Reshaping a minibinder against a PadR domain protein

The starting design was a 64-residue minibinder of three helices, with its third helix lying across a largely nonpolar surface of the target. That target was a transcription regulator PadR N-terminal domain-containing protein from a Thorarchaeota archaeon. All structures and binding effects here were computed rather than measured.

Target sequence: MMPRQSHPHLHWHDGLQAIPRGMLKLLILRLLENSEMSGIDLMRLMEERTGGVWRPSPGSVYPLLAGLEHHGMIQAVRTDGRSKIYAITDKGLNVLKNVRNRQESVEQKVRVGPLFWLSLLEPEDRASAYVKLITVVISRLKESVGELTTSQRRKTVRLLRGLSEEINSIIDEMEDGSTD

Starting design: MLSEEEVLEKSLEYLEEIESAKSFEEAREIILKALKFAKENEHSAAGRILFYELIYILFFLFPN

Residues belong to the binder unless marked as the target's. On helix 3, F51, Y52 and I55 covered target I19, M23 and W54, while E53 and Y56 hydrogen-bonded to target W117 and Q103, respectively. F59 and F60 sat around target L27 and R30. Helix 2 rested on target T50 and V53, and helix 1 reached target K132 and R140. Each mutant was made from, and compared with, the working design, meaning the best one so far.

1. E19A/L61V/F62L was predicted to be neutral. A19 picked up target E107 and V61 met target V106 and K109, while position 62 lost its backbone hydrogen bond to target R30. Gains and losses may have cancelled, and the starting design was retained.

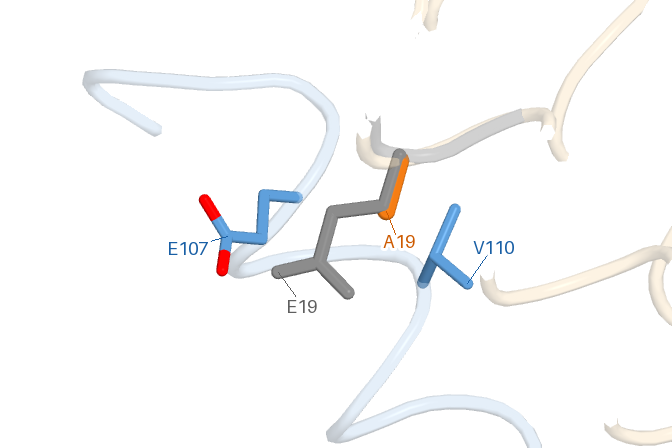
E19A near target E107 and V110, with the old side chain gray, the new one orange and target residues blue. Here and below, any dashes link polar atoms that lie close in one sampled model; the text follows the consensus of the predictions, so the two can differ.

2. K39M/R48G/F51M was predicted to impair binding and was set aside. Position 39 let go of target L16, and position 51 of target W54. The binder shifted, and E53 lost its hydrogen bond to target W117. Position 48 had no stable contact either way, although glycine could have loosened helix 3.

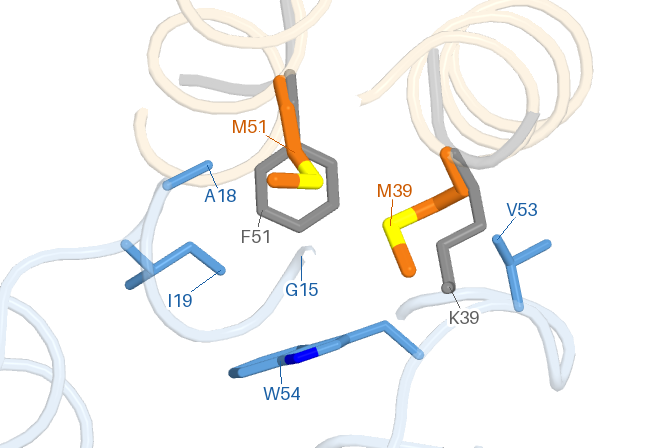
F51M and K39M beside target I19, V53 and W54.

3. For L35F/Y56F/F59Y, predicted binding was far weaker. The mutant could not be placed reliably, so only the old contacts offered clues. L35 had rested on target T50 and V53, Y56 had bonded to target Q103, and F59 had nestled among target L27, L31 and M46. Extra bulk at 35, a missing hydroxyl at 56 or an added one at 59 could each have been costly.

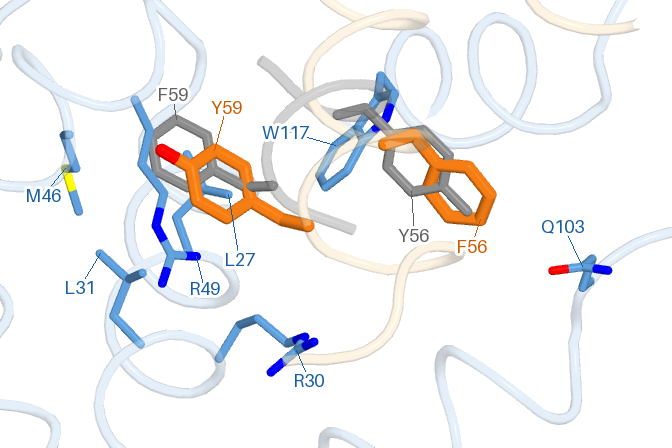
F59Y and Y56F with target L27, L31, M46, Q103 and W117.

4. E53W/I55L/F60W came out behind in the prediction. In a shifted pose, W53 lay against target G113 and P114, giving up the glutamate's hydrogen bond to target W117. L55 kept the old packing and added target I19, while W60 left target L27 for target L96 and V99. The bulky indoles may have pushed the helix from its seat.

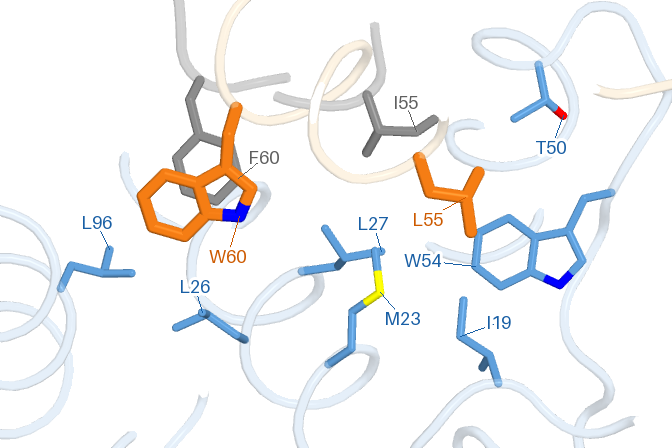
F60W and I55L among target M23, L26, L27, W54 and L96.

5. The predicted effect of F51L/Y56F/L58V was negative. Position 51 lost target I19 and W54, and position 58 lost target T50. F56 still touched target Q103 but had no hydroxyl to bond with it. The binder moved, and a new salt bridge from E19 to target R111 apparently did not compensate.

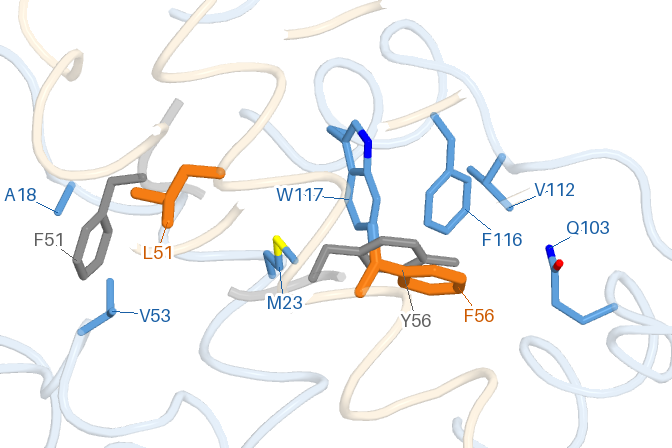
Y56F and F51L near target M23, Q103, V112 and W117.

6. E19L/F51L/F62Y left predicted binding about the same and was not adopted. L51 again lacked a lasting contact, but as the pose adjusted, L19 met target E107, Y62 met target V106, and L61 reached target V106 and K109. The ring at 51 therefore seemed dispensable, at least when packing grew elsewhere.

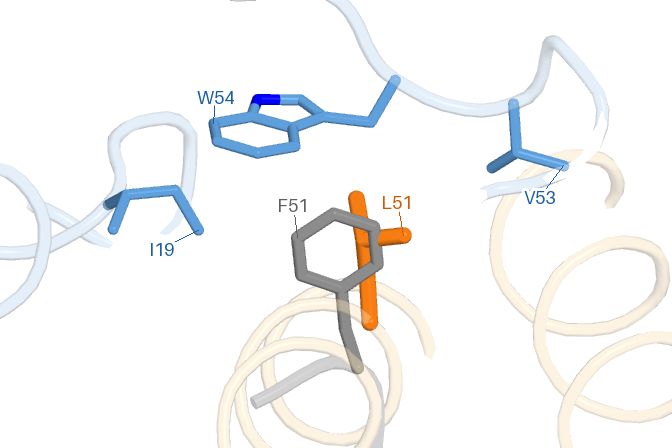
F51L beside target I19, V53 and W54.

7. E4D/L35E/R48G/F62I was predicted to be strongly deleterious. No dependable pose emerged, so new contacts could not explain the result. One plausible cost was placing a carboxylate where L35 had covered target T50 and V53, since charged groups resist leaving water. The glycine in helix 3 was another.

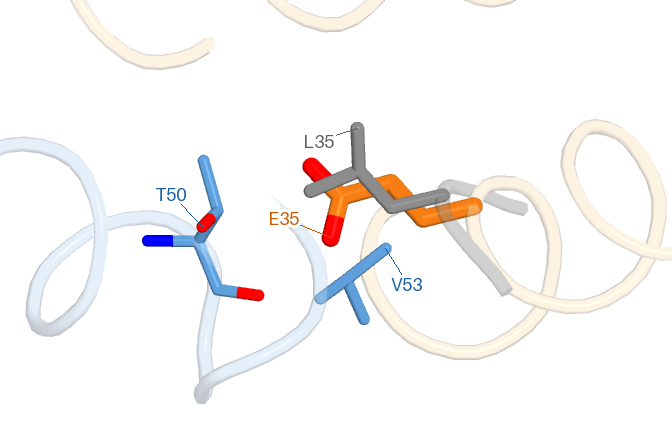
L35E next to target T50 and V53.

8. Predicted binding was weaker with R28K/Y56F/F60N, and the mutant's placement was uncertain. R28 had only grazed target E48 and R49. Likelier causes were the loss of the hydroxyl that bonded to target Q103 and the arrival of a small polar asparagine where F60 had covered target L26, L27 and R30.

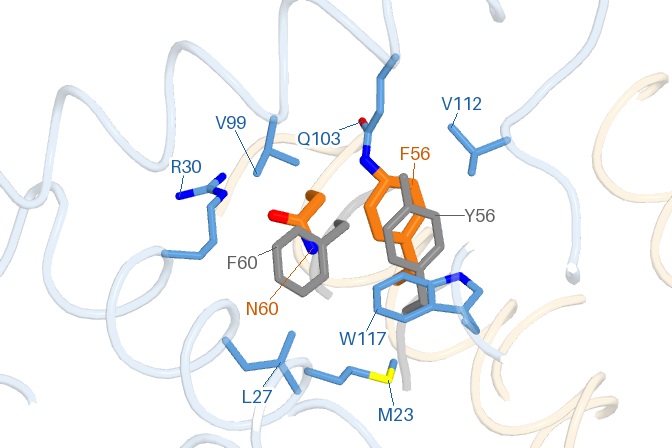
Y56F and F60N with target L27, R30, Q103 and W117.

9. A45P/R48K/F59I was predicted to improve binding and became the working design. I59 kept target L27, L31 and M46, exchanging target R49 and T50 for target W54. I55 took up target T50, and a backbone hydrogen bond to target R30 now came from F60 instead of position 59. P45 lost the alanine's contact with target D125, and K48 merely brushed target L16. The compact isoleucine may have fitted better, although no swap was tested alone.

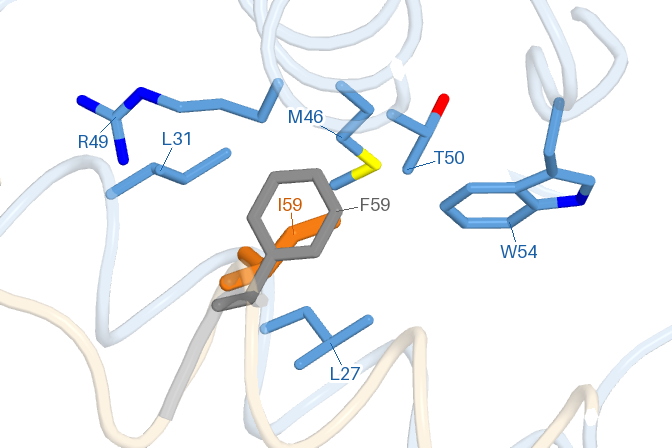
F59I among target L27, L31, M46, T50 and W54.

10. L35D/K39R/F62L came out far behind in the prediction. D35 kept target V53 but lost target T50, as did L32. R39 only skimmed target V53, against which the lysine had packed, while L62 preserved the backbone bond to target R30. As in mutant 7, an acid at 35 probably suited this patch poorly.

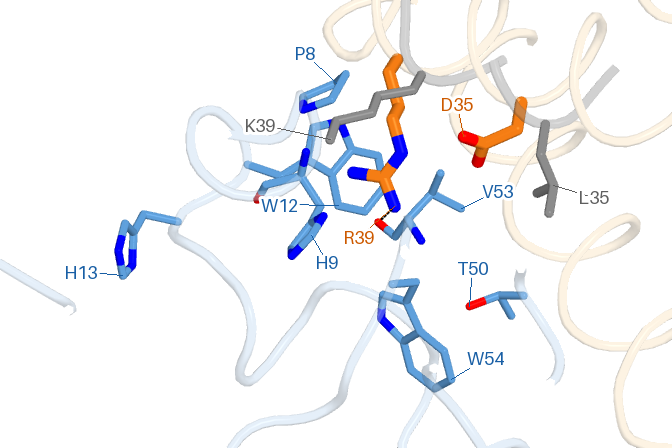
K39R and L35D near target H9, T50 and V53.

11. E42K/I49G/I59F had a strongly negative predicted effect. K42 lost the glutamate's hydrogen bond to target H13, and G49 put a flexible residue inside helix 3. Restoring F59 recovered its original contacts but coincided with I55 leaving target T50 and F60 losing its bond to target R30. This fitted a preference for isoleucine at 59 without proving it.

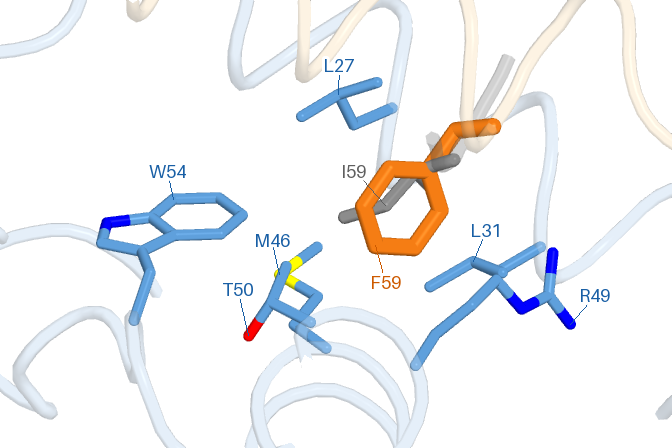
I59F among target L27, L31, M46, R49 and T50.

12. E16R/E19Y/L58Y was predicted to impair binding severely, and its position on the target was unresolved. In the working design, E19 had formed a salt bridge with target R111, which tyrosine could not reproduce. L58 had leaned on target T50, where a ring may have been too large. E16 had by then no persistent contact to lose.

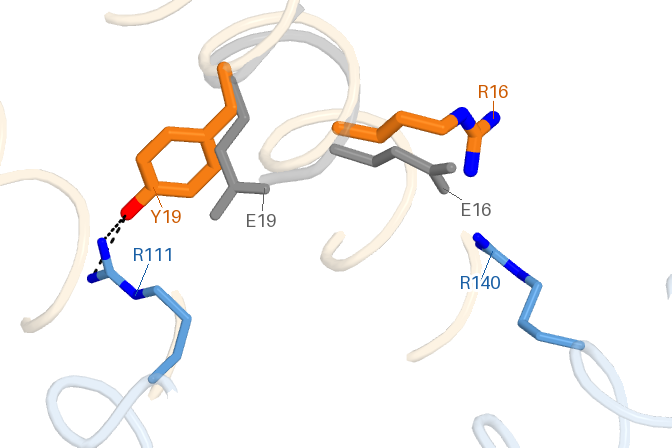
E19Y and E16R with target R111 and R140.

13. With E42A/I49Q/Y56W/F60M, predicted binding was stronger, and all four swaps were carried forward. W56 gave up the hydrogen bond to target Q103 but spread over target M23, L26, V99 and W117. M60 lay against target L27 and R30 and kept the backbone bond. A42 traded target H13 for target L16, while Q49 hardly reached target W117. The broad indole may have repaid the lost bond through nonpolar burial, with the flexible methionine leaving it room.

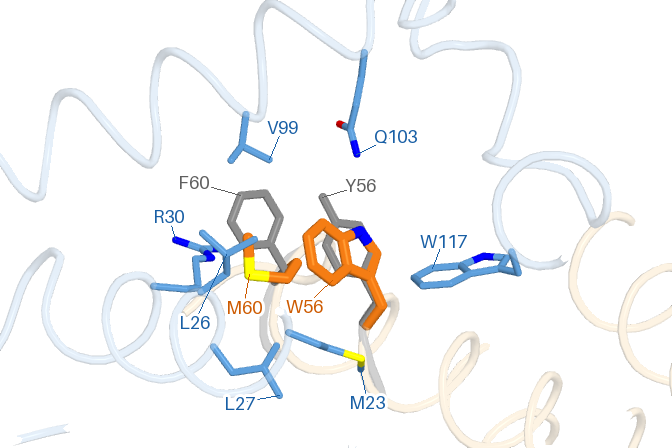
F60M and Y56W among target M23, L26, L27, R30, V99 and W117.

14. A27K/H43Y/P45E was predicted to be beneficial and became the working design. None of the old residues had held a lasting contact. K27 now packed against target V110, presumably through its hydrocarbon stem, and E45 formed a salt bridge with target K132, while Y43 found no regular partner. The gain plausibly came from these additions at the edges of the interface.

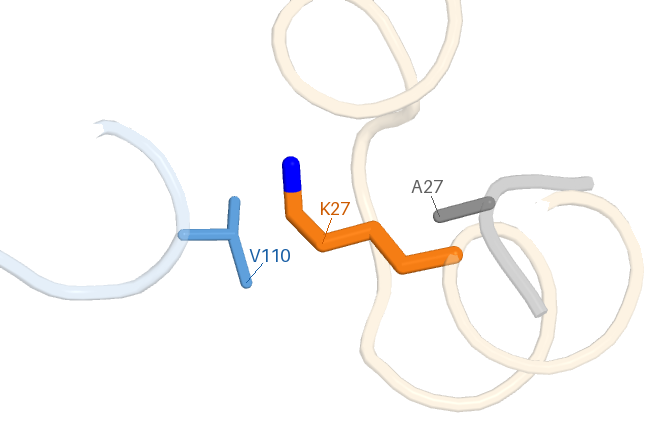
A27K beside target V110.

15. For E5W/F51L/W56V, predicted binding was far weaker, and the working design stood. V56 retained only target M23, whereas W56 had also covered target L26, V99 and F116. L51 exchanged target W54 for target W12, and the binder shifted, shedding helix 2 contacts with target R49, G51 and V53. Removing the like-charge pairing of E5 with target E143 apparently could not offset the lost packing.

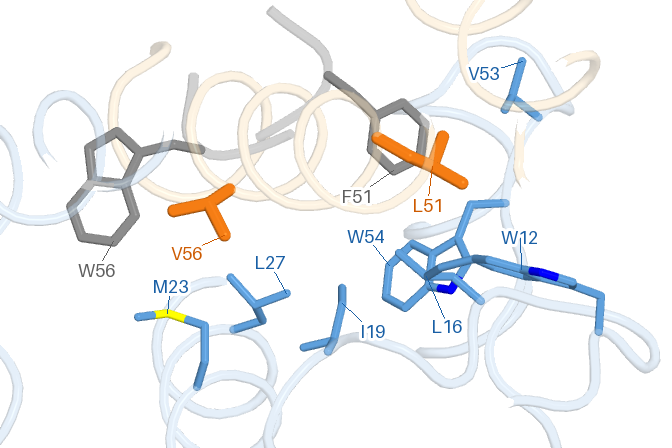
W56V and F51L near target W12, L16, M23 and W54.

The best design overall was mutant 14, which came out far ahead of the start in the prediction and had a confidently modelled interface. It combined the swaps of mutants 9, 13 and 14, amounting to A27K/E42A/H43Y/A45E/R48K/I49Q/Y56W/F59I/F60M.

Final design: MLSEEEVLEKSLEYLEEIESAKSFEEKREIILKALKFAKENAYSEAGKQLFYELIWILIMLFPN

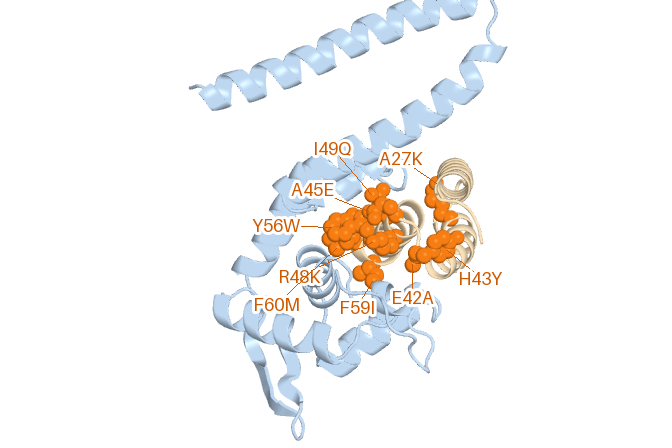
The whole final complex, with the target pale blue, the binder pale orange and side chains that differ from the start as orange spheres.

Against this target, the predictions favored a closely fitted nonpolar face on helix 3, although swaps always came in groups and each preference remained an inference. That face had a large aromatic at 56 for target M23, L26 and V99, a compact branched residue at 59 for target L27, L31 and M46, and a flexible nonpolar one at 60. F51, Y52 and I55 covered the patch around target I19, M23 and W54, while backbone hydrogen bonds tied the helix's end to target R30. On helix 2, leucines at 32 and 35 suited the surface around target T50 and V53. At the rim, the favored design offered an acid at 45 to target K132 and a long side chain at 27 to target V110. The changes to avoid, judging from mutants with weaker predicted binding, were an acid or a ring at 35, valine or phenylalanine at 56, an aromatic at 59, asparagine or tryptophan at 60, and glycine within helix 3.